# Side-chain swaps in a minibinder against a Hyphomicrobiales carrier domain-containing protein

The target is a carrier domain-containing protein from Hyphomicrobiales, and the binder is a 73-residue minibinder.

Target sequence: MVQAHPTSLATPPDTRADTLSEALTRILGGILAAKGGLPDDVDLSTATFTSLDFNSVDYLEFVLNAEADLNLDIPDEAVLDPSLCSVATWAAWLAAHADELATPAIGSAGA

Starting binder: SRSRRIRLFIELLNEVKNDPEEAKRLFSNLIRWAERRGRRYREIYELARRFYEALENGEDAREAIEEFIRIIQ

The site on the target is largely helical. Its hydrophobic residues include V57, L60, L64 and L80, accompanied by the acidic D58, E61, E67, D73, D76 and E77. The starting binder meets this surface with R4, R5, L8 and L12 from helix 1, and with E22, R25, L26, N29, R32, W33, R36 and R37 from helix 2. All structures are predicted, and each outcome reflects a computed assessment of the interface rather than a measurement.

1. The first candidate combines R5→L, R32→M and R36→Y, and is predicted to destabilize the complex greatly. Binder R5 forms salt bridges with target E67 and D76 and a hydrogen bond to the I74 backbone, whereas leucine only rests against D76. Binder R36 pairs with target D73 and bonds to the L72 backbone, whereas tyrosine merely grazes A68 and D73. Binder M32 still meets target L64 but lacks the hydrogen bond to N65. Removing positive charge from an acidic site is a likely cause, although no single swap can be blamed.

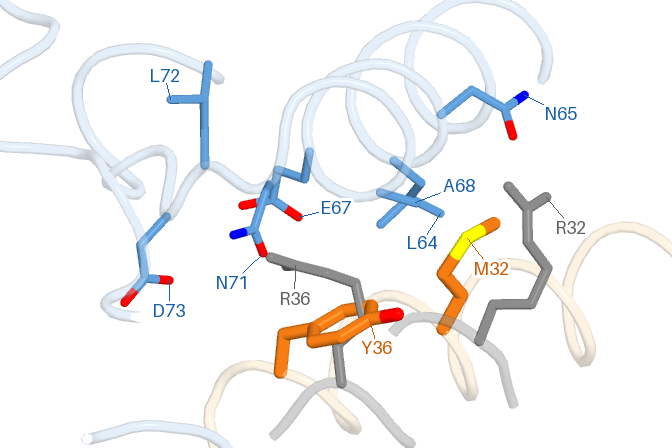
R36→Y and R32→M near target L64, N65, E67, A68 and D73, with old side chains in gray, new ones in orange and target residues in blue. Dashes in these pictures mark polar contacts in a single prediction; only those that persist from model to model count as bonds in the text.

2. With R25→M in helix 2 of the starting design, the modelled interaction gets weaker. Methionine lies against target V57 but cannot reproduce the arginine's salt bridges to D58 and E61. Binder R32 takes up target E61 while losing its hydrogen bond to N65, a rearrangement that apparently does not compensate.

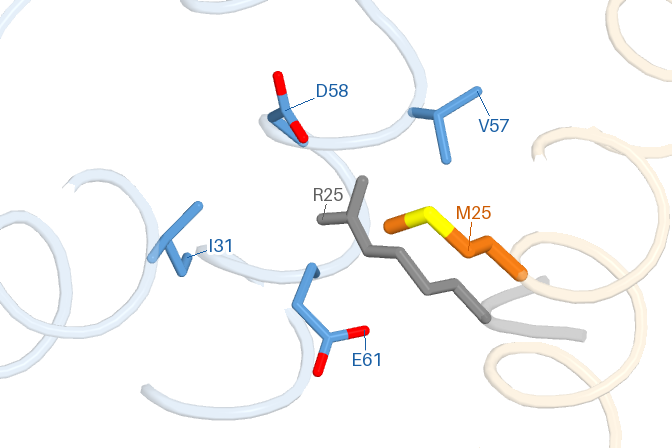
R25→M beside target V57, D58 and E61.

3. The swap E22→K, also in helix 2, is expected to reduce affinity. Binder E22 sits close to the like charge of target D58, so a charge reversal might seem helpful. However, the glutamate also makes a hydrogen bond to target N55, which lysine hardly reaches, and binder R36 loses its packing against target A68. These losses may outweigh any relief from repulsion.

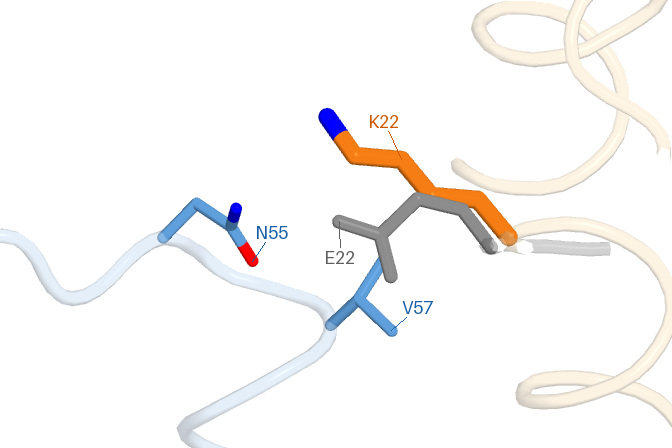
E22→K beside target N55 and V57.

4. Introducing R25→I is predicted to destabilize the complex severely. Like methionine, isoleucine exchanges the salt bridges to target D58 and E61 for nonpolar contact with V57. The shared direction suggests that this position needs its charge, although the contacts do not explain why isoleucine costs more.

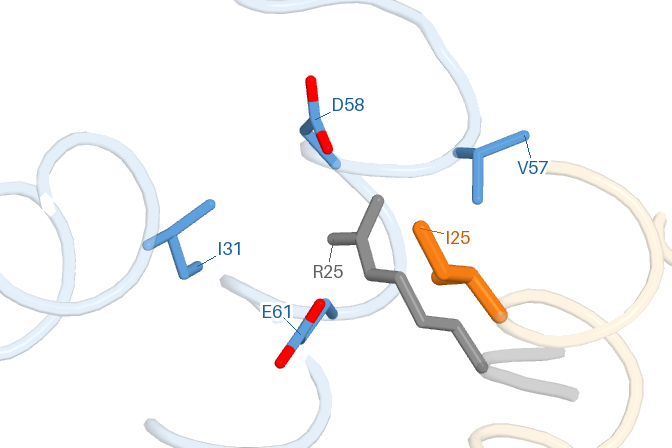
R25→I with target V57, D58 and E61.

5. A candidate carrying S1→I, R5→K and R36→K makes the modelled interaction much weaker. Binder position 1, in a loop, has no persistent target contact in either form. Binder K5 keeps target E67 and the I74 backbone but pairs with D73 instead of D76, while binder K36 leaves target D73 and the L72 backbone for D69. Binder W33 also gains a hydrogen bond to target E67. Since charge is conserved, arginine's reach and broad hydrogen-bonding group may matter, but the swaps are not tested separately.

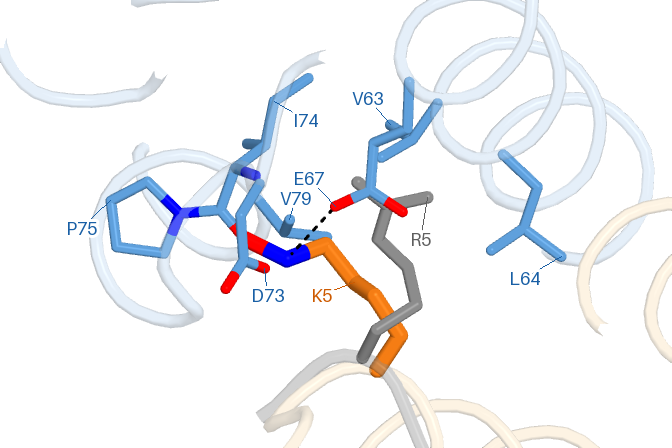
R5→K near target L64, E67, D73 and I74, with the old binder superimposed on the new pose.

6. In helix 2, W33→I is expected to reduce affinity sharply. The tryptophan lies against target L64, but the variant cannot be placed reliably on the target, so its contacts are unknown. A short, branched side chain may be unable to cover the leucine as an aromatic ring does.

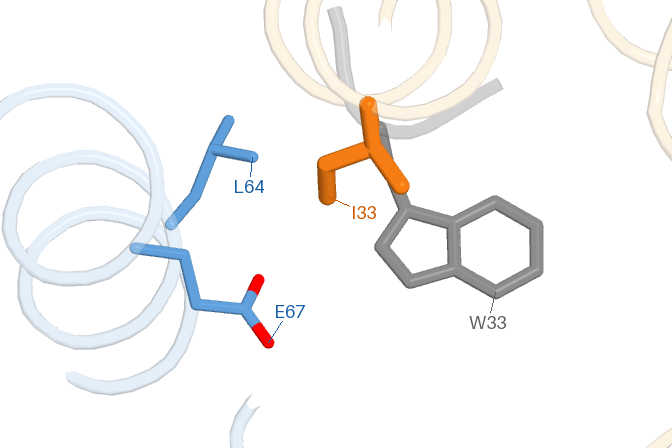
W33→I near target L64 and E67, with the variant superimposed on the earlier design's pose.

7. At the same position, W33→Y is expected to enhance affinity. Tyrosine preserves the packing against target L64, consistent with a preference for an aromatic ring here. Elsewhere, binder E22 no longer sits close to target D58. Less repulsion or a better fit of the smaller ring could contribute, though the contacts do not settle the cause. This candidate becomes the best design so far.

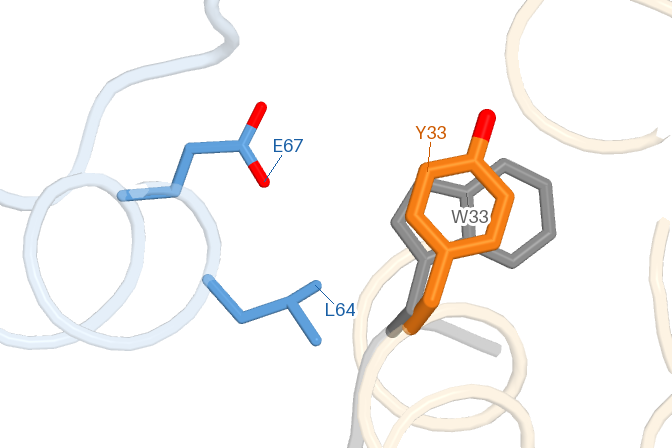
W33→Y with target L64 and E67.

8. Adding S3→D to the Y33 design leaves the modelled interaction essentially unchanged. The serine, in the binder's N-terminal loop, only brushes target D76, and aspartate makes no lasting contact. The hydrogen bond from binder E22 to target N55 also disappears without evident cost. Position 3 appears peripheral, and the swap is not kept.

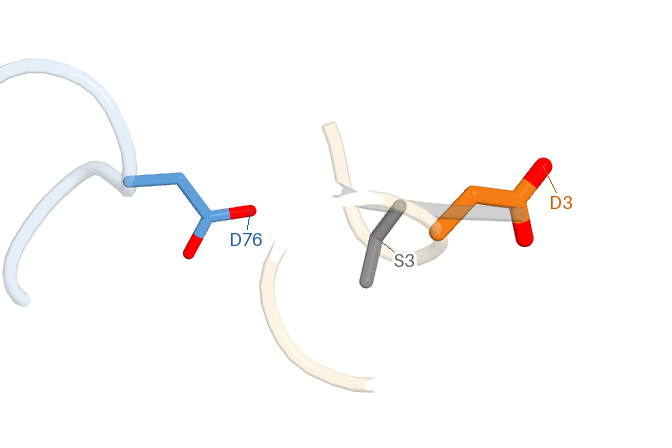
S3→D beside target D76.

9. The helix 2 swap R36→N is predicted to destabilize the complex strongly. In the best design so far, the arginine forms a salt bridge with target D73 and hydrogen bonds to N71 and the backbones of E67 and L72. Asparagine only skims target A68. Tested alone, this swap supports the inference that position 36 needs a long, charged side chain to reach the target's loop.

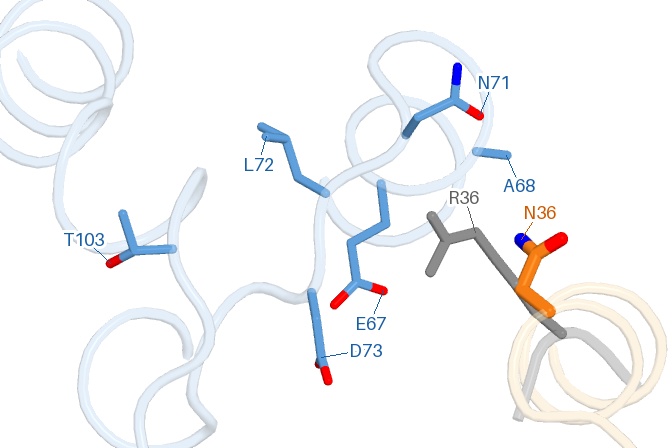
R36→N among target E67, A68, N71, L72 and D73.

10. With L26→F in helix 2, the modelled interaction becomes far weaker. The leucine sits against target V57, while the phenylalanine variant yields no dependable arrangement of the complex. The rigid ring may be too bulky here, but there are no reliable new contacts with which to check this.

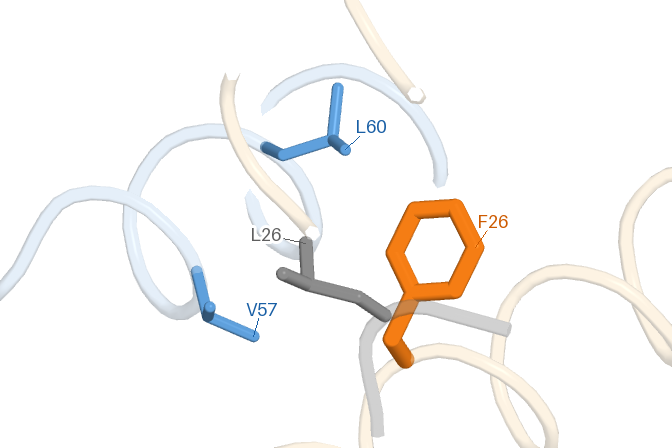
L26→F near target V57 and L60.

11. In helix 1, L12→T is predicted to stabilize the complex. The leucine contacts target S56 and L60 in the best design so far, and threonine keeps these while adding V57. A small side chain bearing both a methyl and a hydroxyl plausibly suits this boundary between polar and nonpolar surface. T12 is carried forward with Y33.

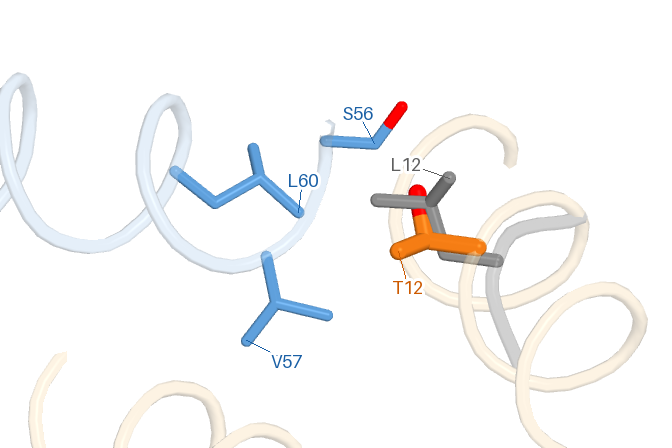
L12→T with target S56, V57 and L60.

12. The swap R37→K in helix 2 has little effect on expected affinity. The arginine forms salt bridges with target E67 and D73, of which lysine retains only D73. Meanwhile, binder R32 and R36 gain packing against target L64 and A68, respectively. The link to E67 seems either dispensable or offset by these gains, and the best design so far retains R37.

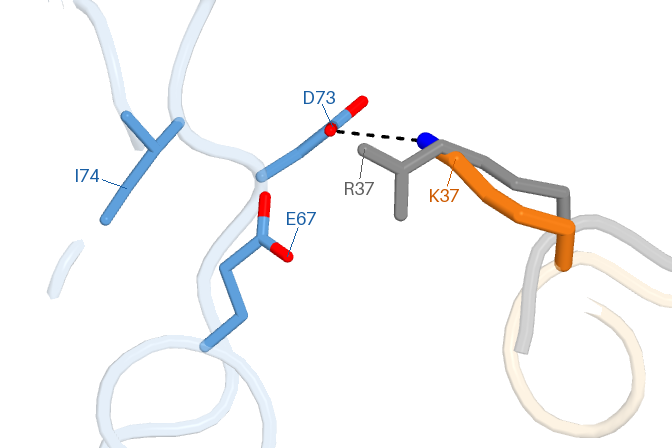
R37→K near target E67, D73 and I74.

13. When F9→Y, N29→L and R37→K are made together, the modelled interaction gets stronger. Binder Y9, in helix 1, meets target L60 as phenylalanine does. Binder L29, in helix 2, keeps the asparagine's contacts with target E61 and L64 and extends to L60. Binder K37 now scarcely reaches target D73, and binder R4 loses its salt bridge to target E77. Fuller hydrophobic coverage by L29 is a plausible explanation, but that swap is not isolated. All three pass into the best design so far.

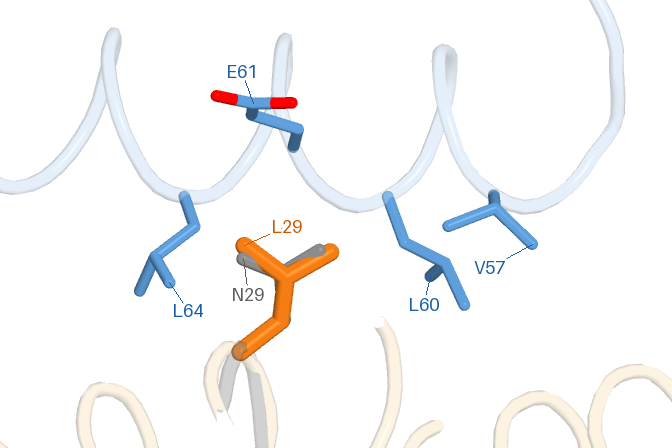
N29→L among target V57, L60, E61 and L64.

14. Back in helix 1, T12→W is expected to reduce affinity substantially. Tryptophan still contacts target S56 and L60 but loses V57, and a salt bridge gained between binder K37 and target D73 does not rescue the candidate. Both leucine and tryptophan fare worse than threonine, suggesting that this position favors a compact residue.

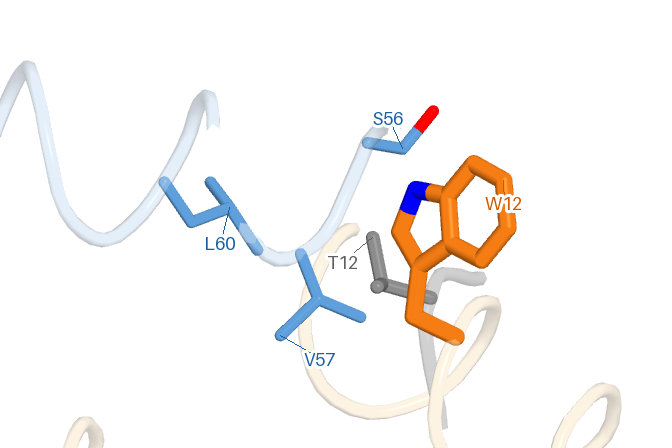
T12→W with target S56, V57 and L60.

15. The candidate with E15→N in helix 1 is predicted to leave the complex about as stable as before. The glutamate makes a hydrogen bond to target S56, whereas the shorter asparagine has no consistent partner. That bond apparently contributes little, perhaps because water can replace it. The binder keeps E15.

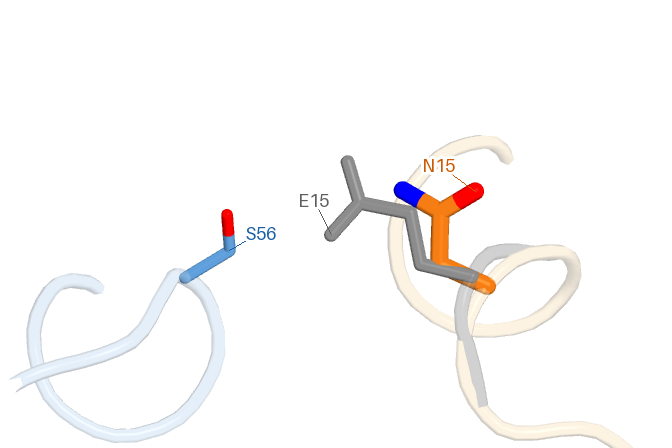
E15→N beside target S56.

16. Applied to the updated best design so far, L26→F is predicted to destabilize the complex markedly. This time the contacts can be read: phenylalanine keeps target V57 and reaches L60, but binder Y9 and L29 both lose L60, and binder R5 loses target V79. The ring seems to gain its contact by displacing other side chains, which fits the earlier result for this swap.

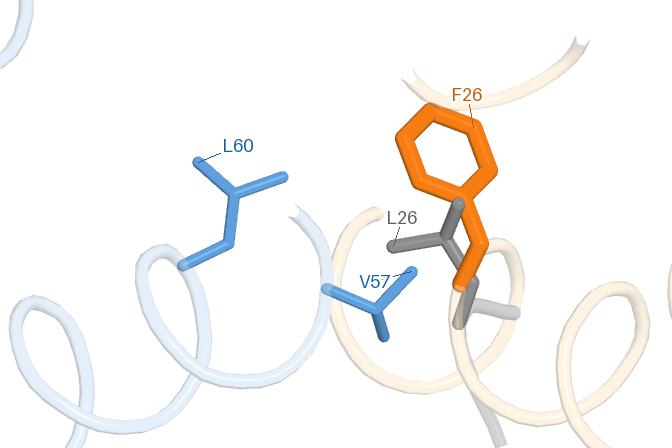
L26→F with target V57 and L60.

The best design overall is candidate 13, which carries F9→Y, L12→T, N29→L, W33→Y and R37→K. Its interface is predicted with confidence, and its modelled interaction is much stronger than that of the starting binder.

Final binder: SRSRRIRLYIETLNEVKNDPEEAKRLFSLLIRYAERKGRRYREIYELARRFYEALENGEDAREAIEEFIRIIQ

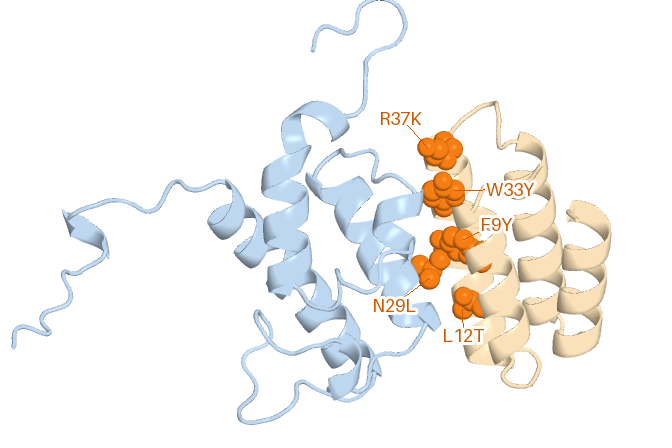
The whole final complex, with the target in pale blue, the binder in pale orange and side chains that differ from the start as orange spheres.

For this target, the predictions favor closely fitted packing flanked by arginines. Binder L8, Y9, T12, L26, L29 and Y33 together cover target V57, L60, L64 and L80. Among the residues tried, position 12 does best with compact threonine, position 26 with leucine and position 33 with tyrosine, while Y9 and L29 are supported only as part of a combination. Around this core, the predictions favor binder R25 facing target D58 and E61, and binder R36 reaching target D73 and the nearby backbone. Binder R5, paired with target E67 and D76, probably matters too, although it is never changed alone. Binder positions 3, 15 and 37 tolerate the swaps tested. The changes to avoid, on these predictions, are bulky rings at 12 or 26, isoleucine in place of the ring at 33, charge reversal at 22, and hydrophobic or shorter replacements for R25 and R36.